# A minibinder against a Yoonia autoinducer binding domain

The starting design, an 82-residue minibinder, lays the edge of its sheet against a strand of an autoinducer binding domain-containing protein from Yoonia sp. All structures and binding outcomes here are computed, not measured.

Target sequence: MDSAKFNLTSALSEFKDRSISGYAMGLQISFTTPTYFFQSYPRPWLEHYSKNGLLVQDPTVSWCFENIGVRRWSDIDDPAGVLAQAADYGMRYGFVYATTTAGSHSMSGFARPDREFSDKEIEELVARFEAMHVATADQAALDPEIVVQLQKMSIIVAHPAS

Starting design: SDDDLTIDVSIYVNPFEEDDDEYEAFINAVANVRYKGKVYKVNTYVHKKVKKKFDDYDDMAEYYWNLVKDKLIEAIKEELGL

In the binder's first strand, I11 pairs backbones with target V157, Y12 rests on target L55, and F16 lies against target R43 and L46. The second and third strands cover the target's helical residues from R43 to V56, where binder E24 forms a salt bridge with target R43 and binder N28 hydrogen bonds to target S50. Each variant edits the working design, meaning the best binder so far.

## The binder's strands and helix

What do S10G, K41E and N43K do together? Binder S10 grazes target T33, V157 and A158, K41 leans on target V56, and N43 brushes target S50 and G53. The variant ranks worse and has no reliable placement. Glycine may loosen the strand, but the charge changes could equally be responsible.

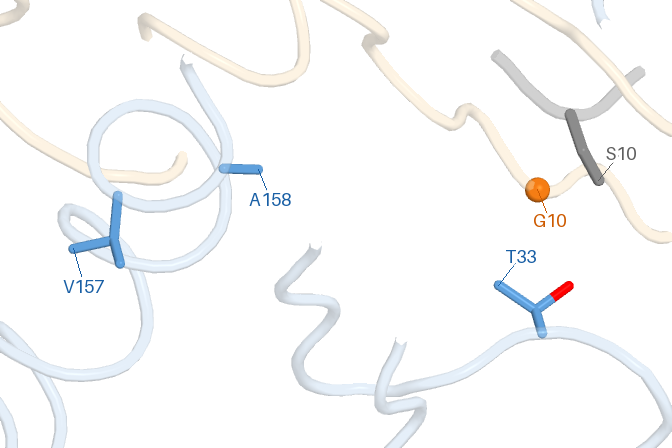
S10G near target T33, V157 and A158, with the old side chain gray, the new one orange and target residues blue. Dashes in these pictures mark polar contacts in a single prediction; a bond that most other predictions lack is treated as absent in the text.

How do D8Q, V9R and Y45R fare? Binder D8 and V9 lie lightly against target H159, V9 also nears target A158, and Y45 covers target S50 and K51. Predicted affinity falls, and the pose becomes uncertain. Arginine beside target K51 could be repelled, though no edit is isolated.

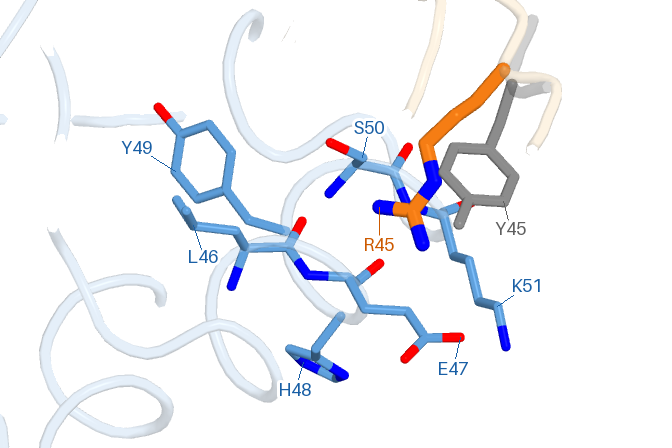
Y45R, overlaid on the earlier design's pose, with target L46 through K51.

What follows from I7V? Binder I7, in the first strand, has no lasting contact with the target. The variant is less likely to bind, by the model, and finds no dependable position. The contacts do not explain why.

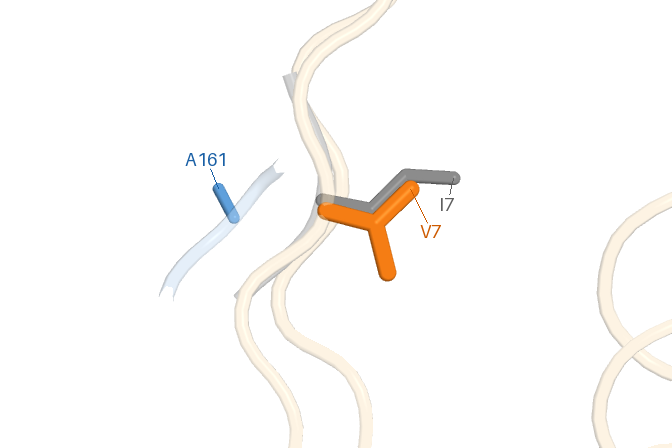
I7V, overlaid on the earlier design's pose, with target A161.

And V13I, farther along that strand? Binder V13 only skims target I155. The modelled interface deteriorates, leaving no trustworthy pose. The extra carbon might crowd the strand pairing.

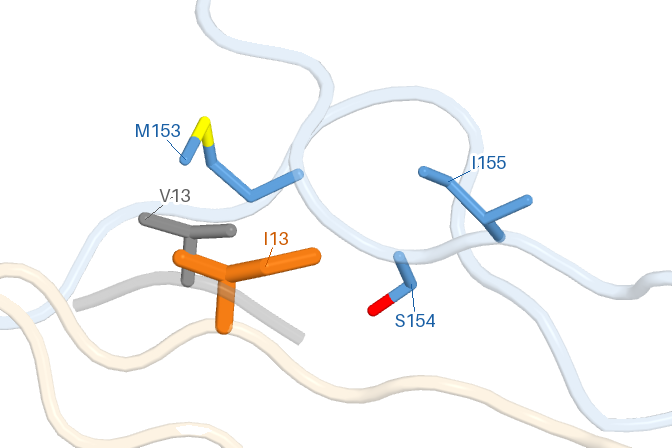
V13I beside target M153, S154 and I155.

What about Y64H, in the binder's helix? Y64 makes no consistent target contact at this stage. This variant ranks worse, with its placement unresolved. The smaller, more polar ring may support the fold less well, but the contacts offer no explanation.

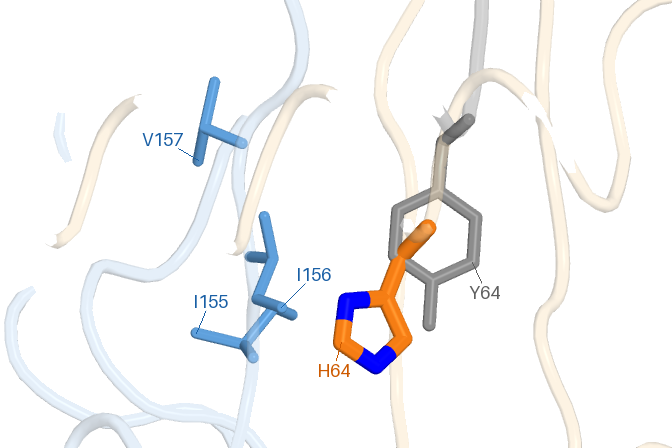
Y64H with target I155, I156 and V157.

How does S10T compare? Binder S10 has only glancing contact with target T33, V157 and A158. Predicted affinity rises, and this becomes the working design. T10 hydrogen bonds to target T33 and nestles against it. Threonine keeps the hydroxyl while adding a branch that favors strands, which probably steadies this edge.

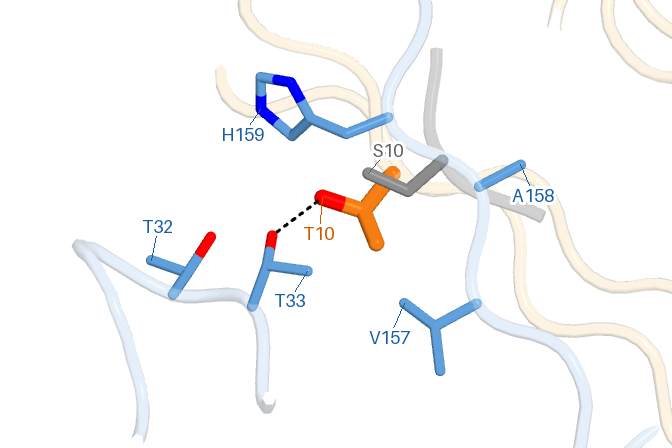
S10T among target T32, T33, V157, A158 and H159.

## Around target Q39, R43 and S50

What happens with I11Y, F16L and N28L? In the working design, I11 now pairs backbones with target A158 and touches target P160. Binder F16 rests on target R43, and N28 hydrogen bonds to both the backbone and side chain of target S50. The variant ranks far worse and cannot be placed reliably. Leucine's side chain cannot make the asparagine's hydrogen bonds, though either other edit may contribute.

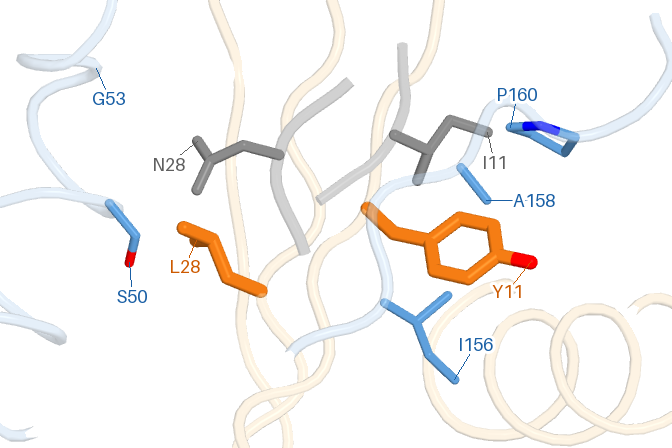
I11Y and N28L with target S50, G53, I156, A158 and P160.

What does N14K do alone? Binder N14, in the first strand, hydrogen bonds to target Q39. Predicted affinity falls sharply, and no convincing pose emerges. A long, charged lysine probably cannot reproduce the short amide's hydrogen bond.

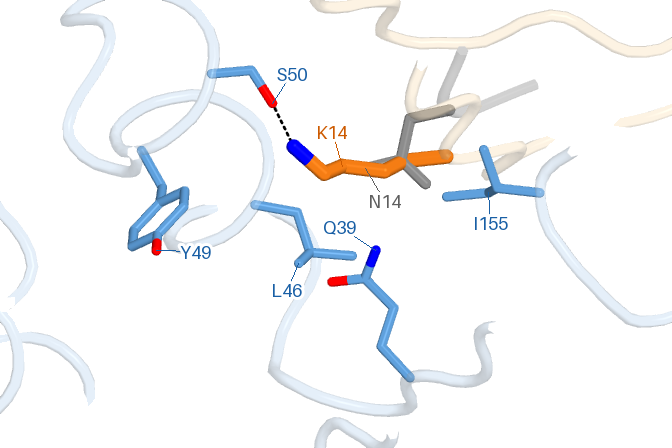
N14K near target Q39, L46, Y49, S50 and I155.

How does N14I fare alongside I7M and A61G? Binder N14 has its bond to target Q39, I7 lacks a regular partner, and A61 in the helix grazes target A158. The modelled interface deteriorates, and the placement is uncertain. Isoleucine has no polar side chain to offer target Q39, but glycine may also weaken the helix, so the cause stays open.

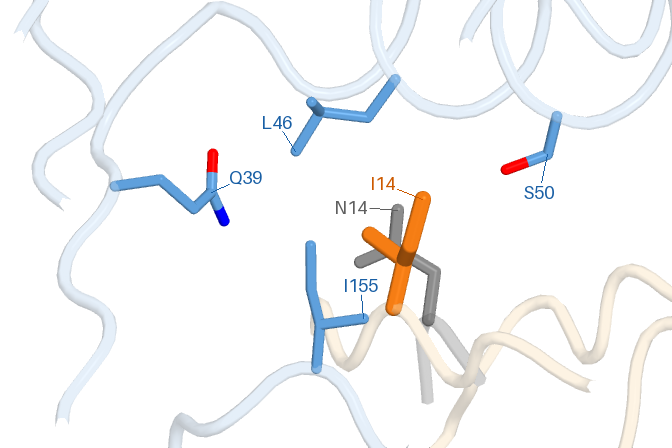
N14I near target Q39, L46, S50 and I155.

What comes of F16W? Binder F16 lays its ring against target R43. The variant is much less likely to bind, by the model, and has no settled pose. Tryptophan often suits arginine, but may be too bulky here.

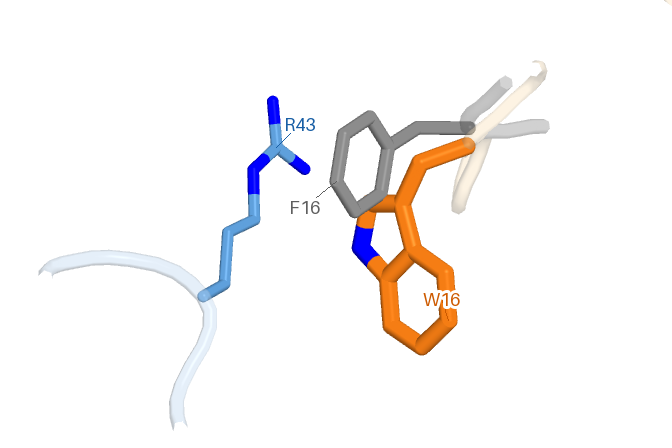
F16W, overlaid on the earlier design's pose, with target R43.

And F16Y? This adds just a hydroxyl to the same ring on target R43. It ranks far worse, again without a dependable pose. Since the variants carrying leucine, tryptophan and tyrosine all lose ground, the site seems to prefer phenylalanine's particular shape and nonpolar ring.

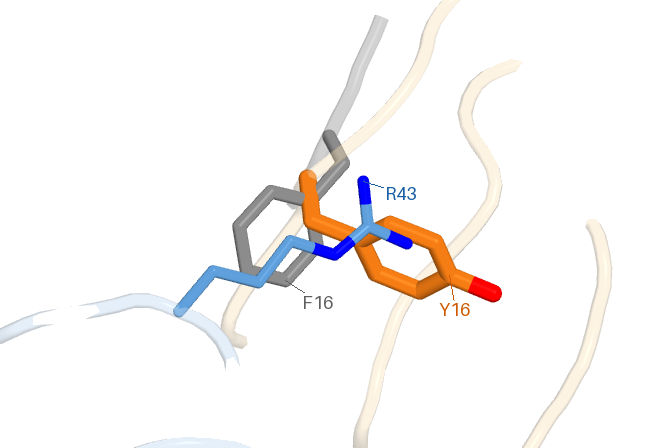
F16Y, overlaid on the earlier design's pose, with target R43.

## Along the target's I156 to P160 stretch

What does I11L change? Binder I11 pairs with the backbone of target A158 and lies against target P160. The modelled interface improves greatly, and the edit is carried forward. L11 keeps the pairing but leaves target P160. Elsewhere, binder E18 gains a salt bridge with target R43, V30 meets target L55 and N43 meets target G53, while F26 loses target L46. Leucine's different branching may let the whole sheet seat better.

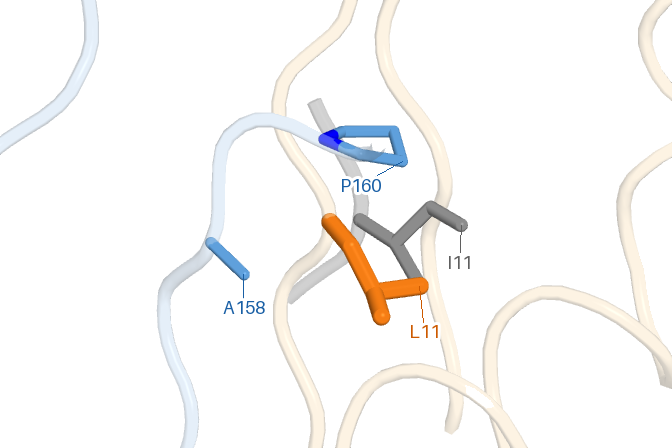
I11L with target A158 and P160.

Where does P15E lead? Binder P15, in the first strand, has no stable target contact. The variant ranks better and becomes the working design. E15 merely brushes target I156, and binder F26 loses touch with target S50. These contacts explain little; replacing proline may simply give the strand a more regular backbone.

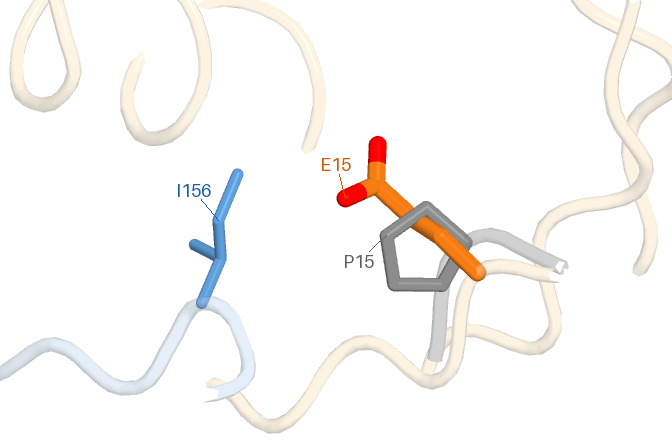
P15E beside target I156.

What is the joint effect of V9P, F26L and M60R? Binder V9 now makes a backbone hydrogen bond to target H159 and rests on target P160. F26 lies on target E47, and M60 in the helix skims target I156. Predicted affinity rises, so all three are kept. P9 retains valine's contacts, L26 reaches target S50 as well as E47, and R60 settles against target I156. Closer packing or a stiffer strand could account for the gain, but no edit earns the credit alone.

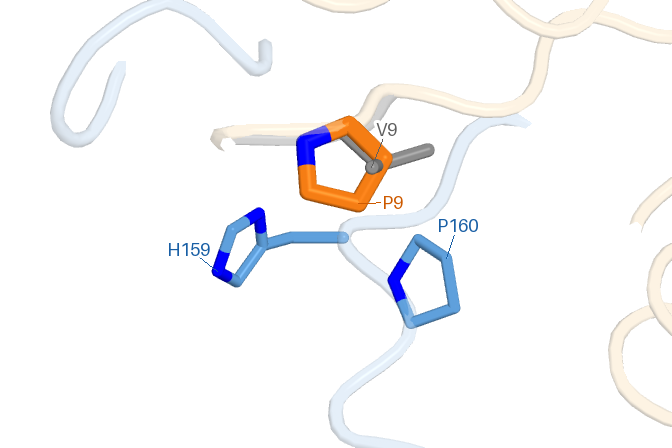
V9P with target H159 and P160.

## Around target G53 to V56

What does N43Y bring? Binder N43, in the third strand, sits against target G53. The variant ranks about the same, and the working design keeps asparagine. Y43 spreads over target S50, G53 and V56 and hydrogen bonds to the backbone of target S50, while binder N28 loses that backbone bond and its packing there. Binder D8 also gains packing against target H159, and L26 against target L46. The tyrosine seems largely to take over a neighbor's role, so gains and losses may cancel.

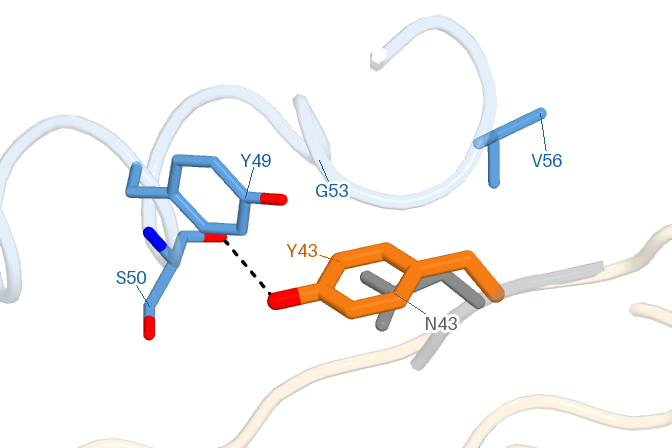
N43Y with target Y49, S50, G53 and V56.

How do D8G, Y12S and R60Q fare? Binder D8 hydrogen bonds to target H159, Y12 nestles among target P34, F37, L55 and V157, and R60 lies on target I156. The modelled interface deteriorates badly. G8 only grazes target H159 and S12 only grazes target I155 and I156, while Q60 still rests on target I156. Binder Y57 loses its hydrogen bond to the backbone of target I155. Emptying the tyrosine's hydrophobic site is a plausible cause, though it is not tested separately.

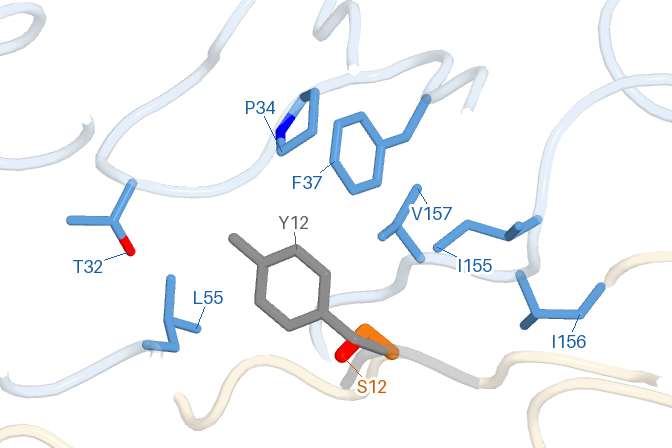
Y12S with target T32, P34, F37, L55, I155, I156 and V157.

## The whole interface

The best design carries V9P, S10T, I11L, P15E, F26L and M60R. It ranks far better than the start, and its interface is predicted with confidence.

Final design: SDDDLTIDPTLYVNEFEEDDDEYEALINAVANVRYKGKVYKVNTYVHKKVKKKFDDYDDRAEYYWNLVKDKLIEAIKEELGL

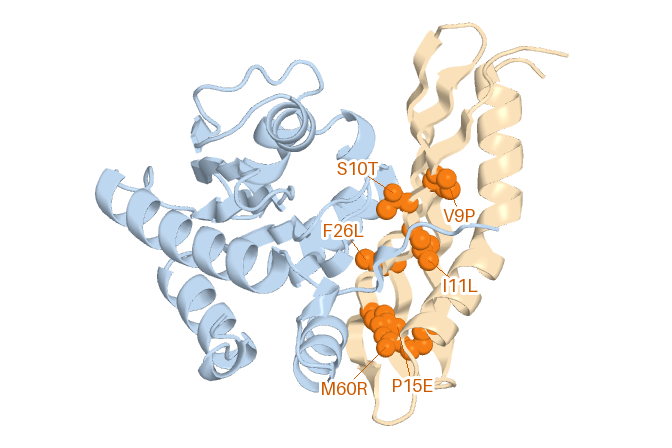
The final complex, with the target pale blue, the binder pale orange and side chains that differ from the start as orange spheres.

The predictions favor a binder strand whose L11 and V13 pair backbones with target A158 and I156. Along it, they favor threonine at 10 for target T33, leucine at 11, a large aromatic at 12 for the site around target F37 and L55, and a short amide at 14 for target Q39. Binder F16 and the acidic E18 serve target R43, and N28 supplies hydrogen bonds to target S50. Binder V30, K41 and Y45 cover target L55, V56 and K51, respectively. From the helix, Y57, R60 and Y64 gather around target I156, and W65 covers target P160.

The predictions argue against lysine at binder position 14, larger rings at 16, proline at 15, and even the modest edits I7V, V13I and Y64H in the setting tested. With less certainty, they discourage shrinking Y12 or removing the amide of N28. An added contact appears to offer little when it displaces one a neighbor already makes.